# Editing a minibinder against ribosomal protein bS20

The target is bS20, a protein of the small ribosomal subunit, from a Planctomycetota bacterium.

Target sequence: MANSLQAKKRIRQNEKSRLRNKGAKSEIKTLTKKFHSMVESQDKAGAESAFQELSSCLDKAAKNNLYHRNNIARQKSTIAGLLAGLNG

The site is mostly helical. It runs from a lysine-rich stretch (Lys25, Lys29, Lys33) past Thr32 and His36 to Glu40 and nonpolar residues such as Val39, Ile79 and Leu82. The binder has 85 residues and meets this surface with its first and fourth helices.

Starting binder: PSYYQKLGRIILRVLDSEDIRAAMEYALDAVRENFPPEYYEKVKKFVEENYKDYSEMDEEDALLNFAYDLMAILLPALEEERANQ

Predicted structure:
């Protein structure tokens, strides 16, 4: 009985965190798609701009503990490698 | 199309997949058709070894993480293509 009030508070706080995290994940997905659209079309300037936006979004995700810092560093290295290959 | 353009199309479709199983099935077919056989074997082995970890994730996380892991596996093919031009 006493734990049901704490459980209800925990459920509401978990839902708030879930919604915030979903929004951050959606932004990462959108920017990842933007970056790859520019890569597919060979738009080097557009890809550089999208890379900067995506890199900033990934850094925020690491700061907010949405993803582990090592995962974010690996992801940033991968997109940096793709951008470097596009440079010509 | 270049490996860069092929990869871009593959990642866009992976991110728009209904679920991780659909994304992995699509990716295996697409890599088999568009990249050297060694990269198909690498992706196939990766999927076989890691599907449980992805299936334990929330679906959006699974798709996003798979997209990034796939990029990492295929990046050397792109670098080899560039070096041969």
């Amino acid at each position: 009985m006493a734990n049901s009030l704490q459980a209800k508070k925990r459920i509401r706080q978990n839902e708030k965190s879930r919604l915030r995290n979903k929004g951050a994940k959606s932004e990462i997905k959108t920017l990842t798609k933007k970056f790859h659209s520019m890569v597919e079309s060979q738009d080097k300037a557009g890809a550089e701009s999208a890379f900067q936006e995506l890199s900033s979004c990934l850094d925020k995700a690491a700061k907010n503990n949405l993803y582990h810092r090592n995962n974010i560093a690996r992801q940033k290295s991968t997109i940096a490698g793709l951008l470097a290959g596009l440079n010509g | 199309p270049s490996y860069y353009q092929k990869l871009g199309r593959i990642i866009l479709r992976v991110l728009d997949s209904e679920d991780i199983r659909a994304a992995m099935e699509y990716a295996l077919d697409a890599v088999r058709e568009n990249f050297p056989p060694e990269y198909y074997e690498k992706v196939k082995k990766f999927v076989e070894e890691n599907y449980k970890d992805y299936s334990e994730m929330d679906e959006e996380d699974a798709l996003l993480n798979f997209a990034y892991d796939l990029m990492a596996i295929l990046l050397p093919a792109l670098e080899e293509e560039r070096a041969n031009q």

Nothing here is measured: all structures and outcomes are computed predictions.

## Leu15Gly + Leu64Pro

The binder bearing Leu15Gly + Leu64Pro is predicted to stick to the target far worse than the starting design. Before the edits, Leu15 in helix 1 rests on the target's Thr32 and Lys33, and Leu64 in helix 4 on its Ile28. Afterwards, no reliable bound arrangement emerges. Glycine and proline both remove packing surface and tend to destabilize helices, so either could be responsible.

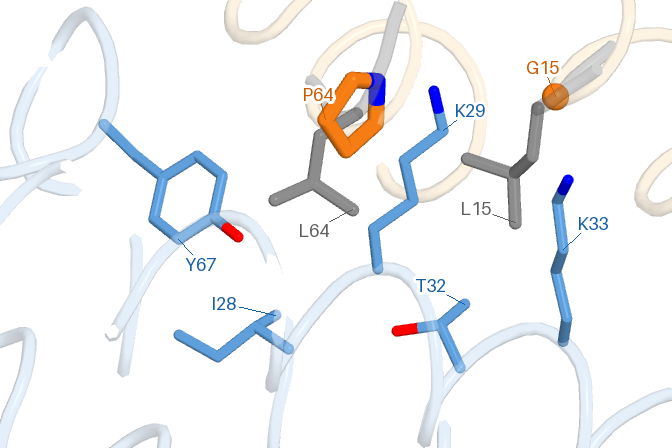
Leu15Gly + Leu64Pro near the target's Ile28, Lys29, Thr32, Lys33 and Tyr67, with old side chains gray, new ones orange and target residues blue. In every panel, a dashed line is a polar contact in that particular model; the text follows the consensus of the predictions, so the two can differ.

## Leu15Ile + Ala72Gln

If Leu15Ile + Ala72Gln goes ahead, the starting design is expected to remain the better binder. Ile15 still touches the target's Lys29, Thr32 and Lys33, but loses the backbone hydrogen bond to Lys29. In helix 4, Ala72 only grazes the target's Thr78, while Gln72 lies against its Arg74. The lost bond may matter, though the two edits cannot be separated.

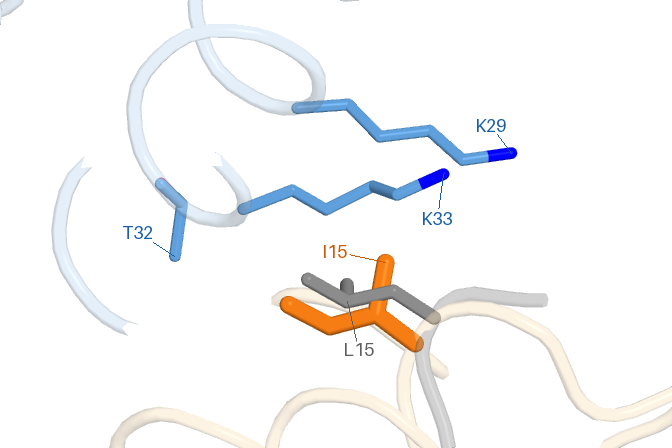
Leu15Ile beside the target's Lys29, Thr32 and Lys33.

## Met71Trp

Due to Met71Trp, the modelled interaction is severely undermined. Met71 in helix 4 fits among the target's His36, Thr78 and Leu82. Tryptophan keeps His36 and reaches Phe35, Leu54, Gln75 and Ile79, but both it and the binder's Leu7 lose touch with the target's Leu82. The rigid ring probably forces a poorer fit where flexible methionine can adapt.

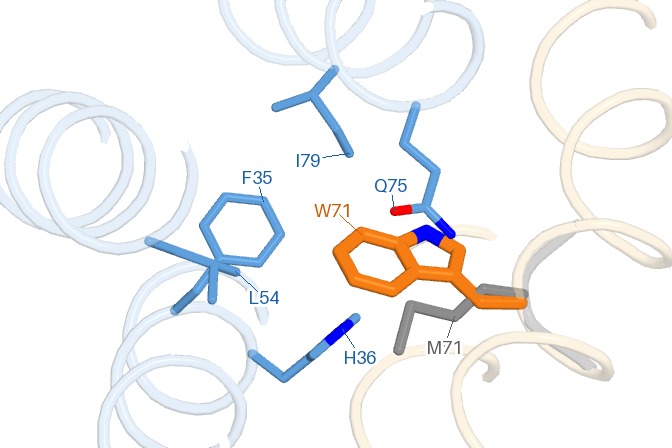
Met71Trp, with the old binder laid onto the new pose, among the target's Phe35, His36, Leu54, Gln75 and Ile79.

## Tyr68Val + Arg82Leu

The Tyr68Val + Arg82Leu variant is predicted to bind far less avidly than the starting design. Tyr68 in helix 4 hydrogen-bonds to the target's Thr32 and packs against Thr32, Gln75 and Ile79. Valine retains only Gln75, and a new hydrogen bond from the binder's Asn65 to the target's Asn71 does not compensate. Binder position 82 merely brushes the target's Gly85 either way, so the missing ring is the likelier cause.

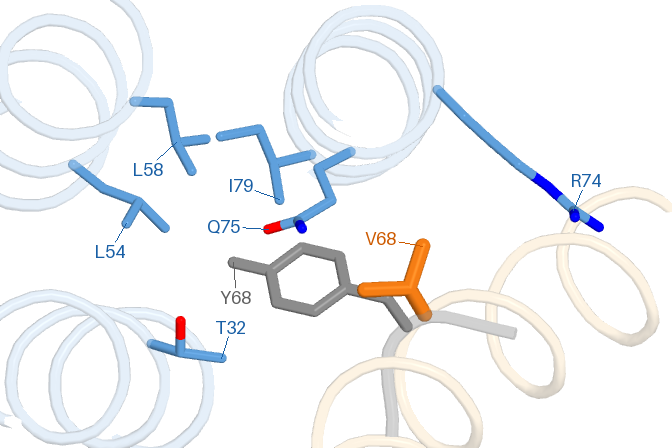
Tyr68Val near the target's Thr32, Leu54, Leu58, Arg74, Gln75 and Ile79.

## Leu75Pro

Relative to the starting design, Leu75Pro weakens the predicted association. Leu75 in helix 4 covers the target's Gly81 and Leu82, whereas proline hardly reaches Thr78. Other contacts shift, with the binder's Met71 leaving the target's His36. This suggests a distorted helix as well as lost nonpolar contact.

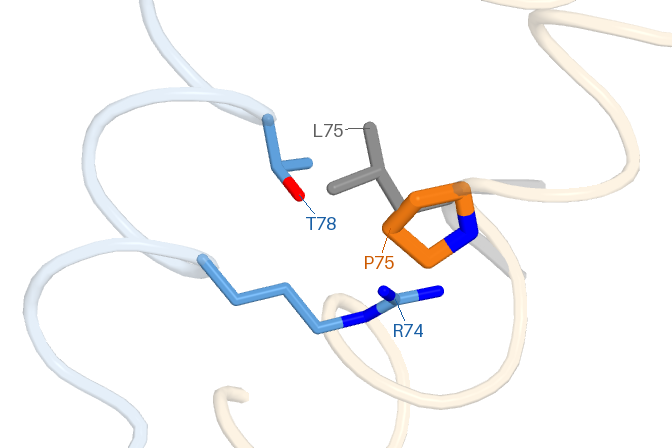
Leu75Pro, with the old binder laid onto the new pose, near the target's Arg74 and Thr78.

## Tyr4Leu

The Tyr4Leu variant binds the target better, according to the prediction, and becomes the best design so far. Tyr4 in helix 1 lies on the target's Leu82 and Gly85, while leucine nestles among Val39, Leu82 and Leu86. The binder's Met71 also moves from the target's Thr78 to Ile79. A compact aliphatic side chain seems to suit this hydrophobic cluster, enough to outweigh a lost hydrogen bond from the binder's Gln5 to the backbone of the target's Glu40.

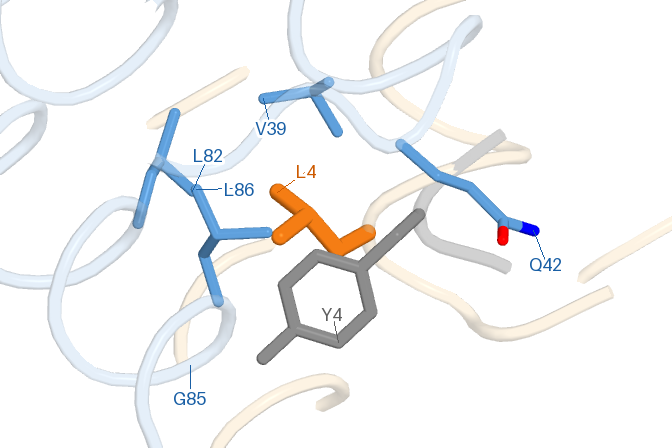
Tyr4Leu among the target's Val39, Gln42, Leu82, Gly85 and Leu86.

## Tyr68Phe

The binder bearing Tyr68Phe is expected to stick about as well as the best design so far, and the edit is not kept. Without the hydroxyl, the hydrogen bond and packing with the target's Thr32 disappear, but the ring holds Gln75 and Ile79 and adds Ile28. The ring therefore appears to matter more than the hydrogen bond.

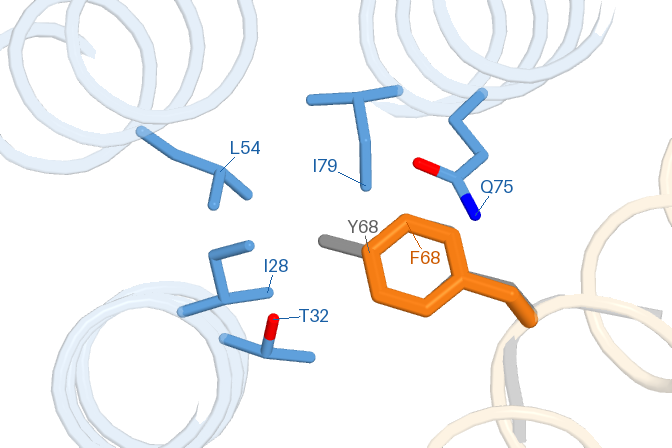
Tyr68Phe near the target's Ile28, Thr32, Leu54, Gln75 and Ile79.

## Gly8Phe + Leu75Phe

If Gly8Phe + Leu75Phe goes ahead, the best design so far is predicted to remain by far the better binder. Gly8 in helix 1 just skims the target's His36, and Leu75 sits on its Gly81 and Leu82. With both rings added, the complex cannot be modelled with confidence. Crowding at either position is plausible.

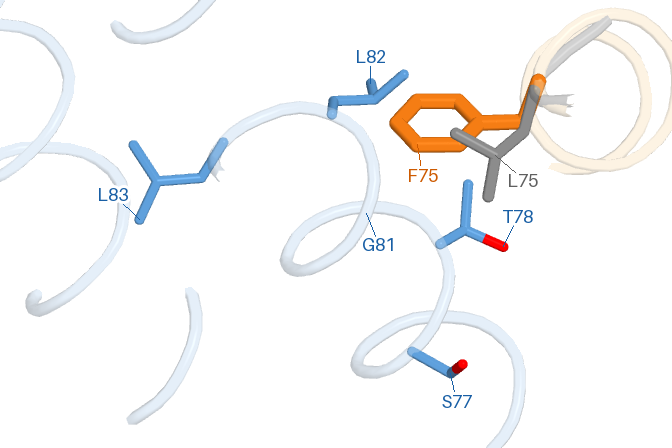
Leu75Phe, with the variant laid onto the earlier design's pose, near the target's Ser77, Thr78, Gly81, Leu82 and Leu83.

## Tyr68Arg

Due to Tyr68Arg, the computed interaction is badly undermined. Tyrosine's contacts with the target's Thr32, Gln75 and Ile79 give way to no dependable docking at all. Arginine probably fails to replace the ring's packing, and it brings positive charge to an already basic surface.

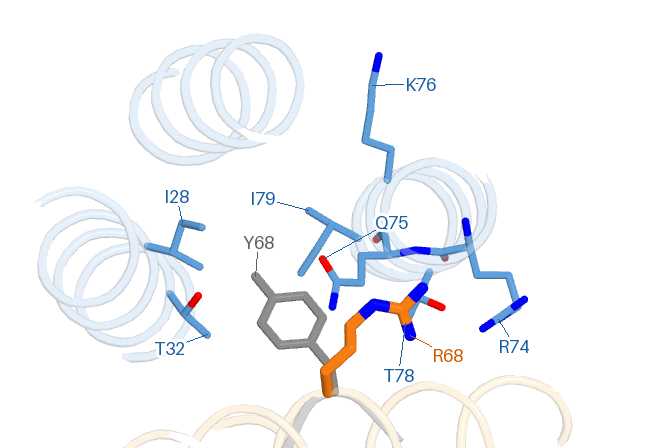
Tyr68Arg, with the variant laid onto the earlier design's pose, near the target's Ile28, Thr32, Arg74, Gln75, Lys76, Thr78 and Ile79.

## Tyr68Leu + Leu75Arg

The Tyr68Leu + Leu75Arg variant is expected to bind much less avidly than the best design so far. Its placement on the target is uncertain. One edit removes the ring from the target's Thr32, Gln75 and Ile79, and the other puts a charge where leucine covered its Gly81 and Leu82. Either could be costly, so leucine at binder position 68 cannot be judged alone.

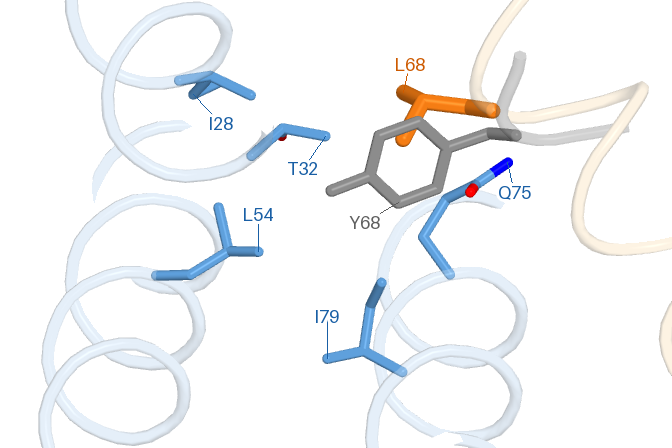
Tyr68Leu near the target's Ile28, Thr32, Leu54, Gln75 and Ile79.

## Leu4Phe

Relative to the best design so far, Leu4Phe weakens the modelled association. Phenylalanine gives up the target's Val39 and Leu86 and lies on Leu82 and Gly85, just as tyrosine did. The binder's Met71 loses the target's Ile79, and a new salt bridge from the binder's Asp69 to the target's Arg74 does not make up the difference. Both aromatic residues miss the cluster, which points to shape as leucine's advantage.

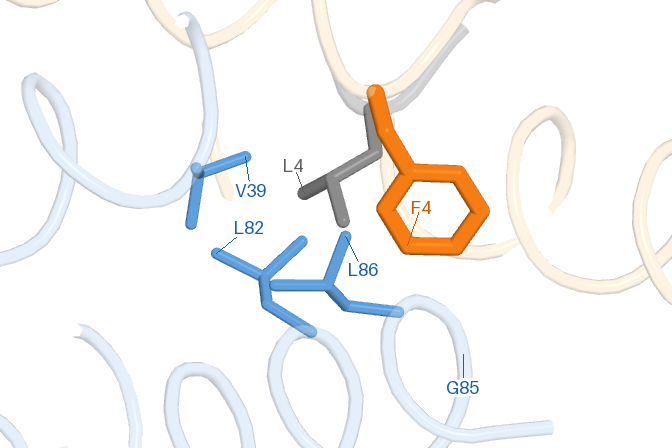
Leu4Phe beside the target's Val39, Leu82, Gly85 and Leu86.

## Ala72Arg

The Ala72Arg variant binds about as well as the best design so far, by the prediction, and is not carried forward. Alanine scarcely meets the target's Thr78, while arginine lies against its Arg74. The added packing may be offset by repulsion between the two positive charges.

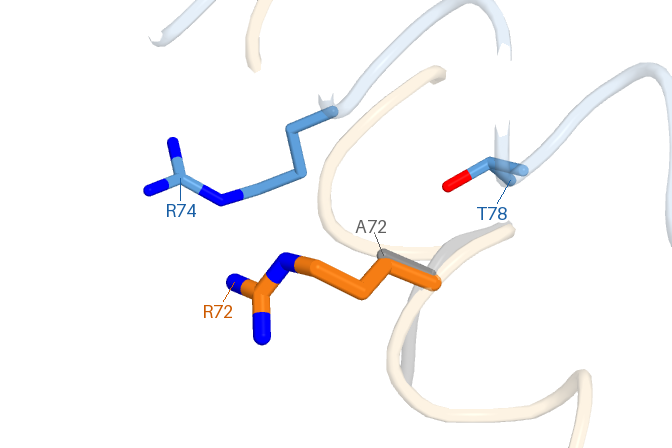
Ala72Arg near the target's Arg74 and Thr78.

## Leu4Phe + Leu64Val

The binder bearing Leu4Phe + Leu64Val is predicted to stick far worse than the best design so far. Phe4 again misses the target's Val39 and Leu86. Leu64, which by now touches the target's Ile28 and Lys29, becomes a valine reaching only Lys29. The drop exceeds that of Leu4Phe alone, suggesting that the shorter side chain adds a cost of its own.

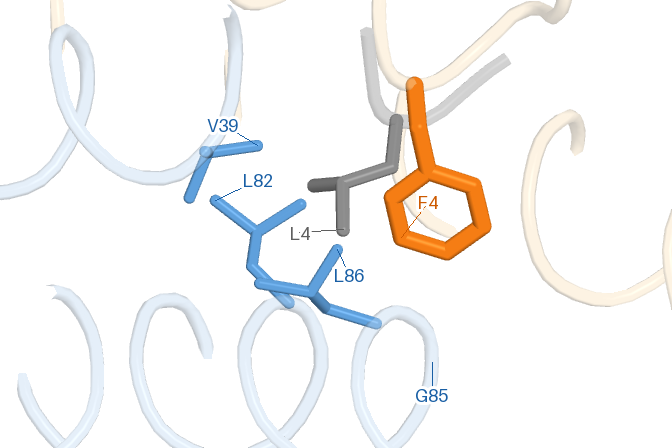
Leu4Phe, from the paired edit, beside the target's Val39, Leu82, Gly85 and Leu86.

## Gly8Ser + Leu64Ile

If Gly8Ser + Leu64Ile goes ahead, the best design so far is expected to be outperformed, so both edits are kept alongside Tyr4Leu. Where glycine made only glancing contact, Ser8 hydrogen-bonds to the target's His36 and packs against His36 and Val39. Ile64 trades the target's Ile28 for Lys25 while keeping Lys29. The binder's Gln5 and Asp61 also pick up hydrogen bonds, to the target's Val39 backbone and Tyr67 respectively. Serine plausibly fills a small gap and isoleucine suits the lysines' nonpolar stems, but neither can be credited separately.

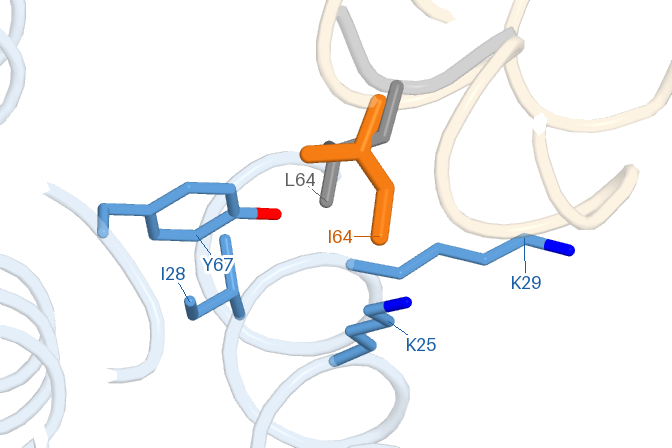
Leu64Ile near the target's Lys25, Ile28, Lys29 and Tyr67.

## Arg21Glu

With Arg21Glu, the predicted interaction is essentially undisturbed, and the edit is not kept. Position 21 lies in the binder's helix 2 and makes no lasting target contact as either residue, which probably explains why reversing its charge matters so little.

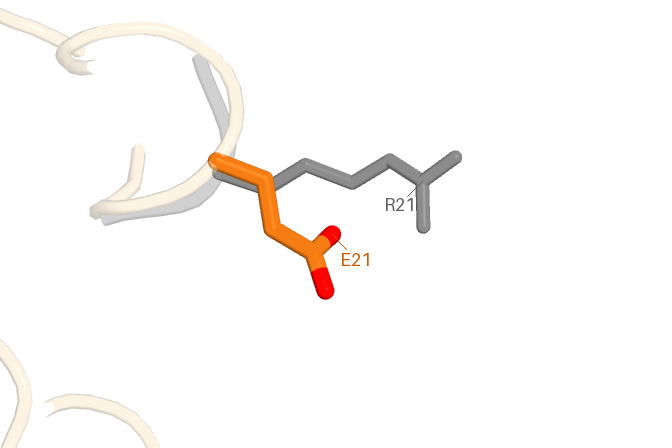
Arg21Glu, with no target residue close enough to be drawn.

## Gln5Arg + Ile11His

The Gln5Arg + Ile11His variant is predicted to bind less avidly than the best design so far. In helix 1, Arg5 swaps glutamine's hydrogen bond to the target's Val39 backbone for a salt bridge with Glu40. His11 keeps isoleucine's packing on the target's His36 and adds a hydrogen bond. However, the binder's Ser8 stops packing on the target's Val39, and its Leu15 on Lys29 and Lys33. The new polar contacts seem to come at the expense of the helix's close fit.

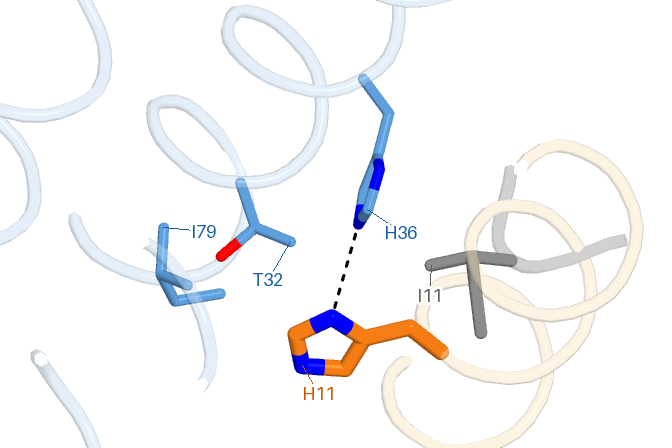
Ile11His near the target's Thr32, His36 and Ile79.

## The resulting design

The best design overall carries Tyr4Leu + Gly8Ser + Leu64Ile. Its interface is modelled with confidence, and it is predicted to bind far better than the starting design.

Final binder: PSYLQKLSRIILRVLDSEDIRAAMEYALDAVRENFPPEYYEKVKKFVEENYKDYSEMDEEDALINFAYDLMAILLPALEEERANQ

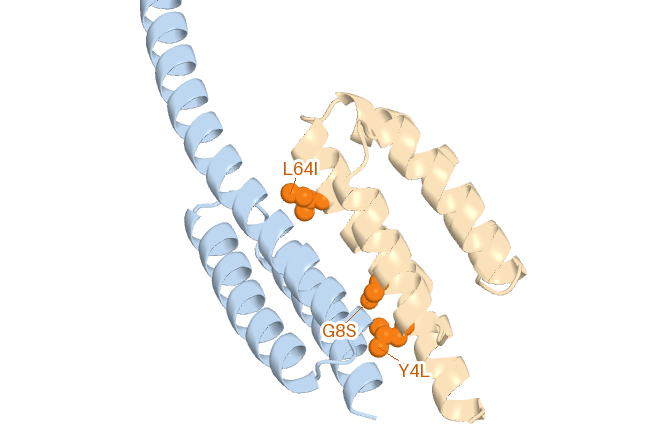
The whole final complex, with the target pale blue, the binder pale orange and side chains that differ from the start as orange spheres.

## What this target wants

In helix 1, the predictions favor leucine over an aromatic ring at binder position 4, facing the target's Val39, Leu82 and Leu86. They also favor small, polar Ser8 beside the target's His36, though only as tested together with Ile64, which lies along the target's Lys25 and Lys29. In helix 4, they favor an aromatic ring at position 68 against the target's Gln75 and Ile79, flexible Met71 among its His36, Ile79 and Leu82, and Leu75 over its Gly81.

The binder's Ile11 and Leu15 supply further packing. Its Arg9, Asp16 and Asp61 form salt bridges with the target's Glu40, Lys33 and Lys25 respectively, though these three are never edited. Binder positions 21 and 72 appear more tolerant.

The predictions argue against proline in the contacting helices, tryptophan at binder position 71, arginine at 68, and adding rings at 8 and 75 together. Across these designs, they favor preserving close packing over gaining a salt bridge or hydrogen bond at its expense.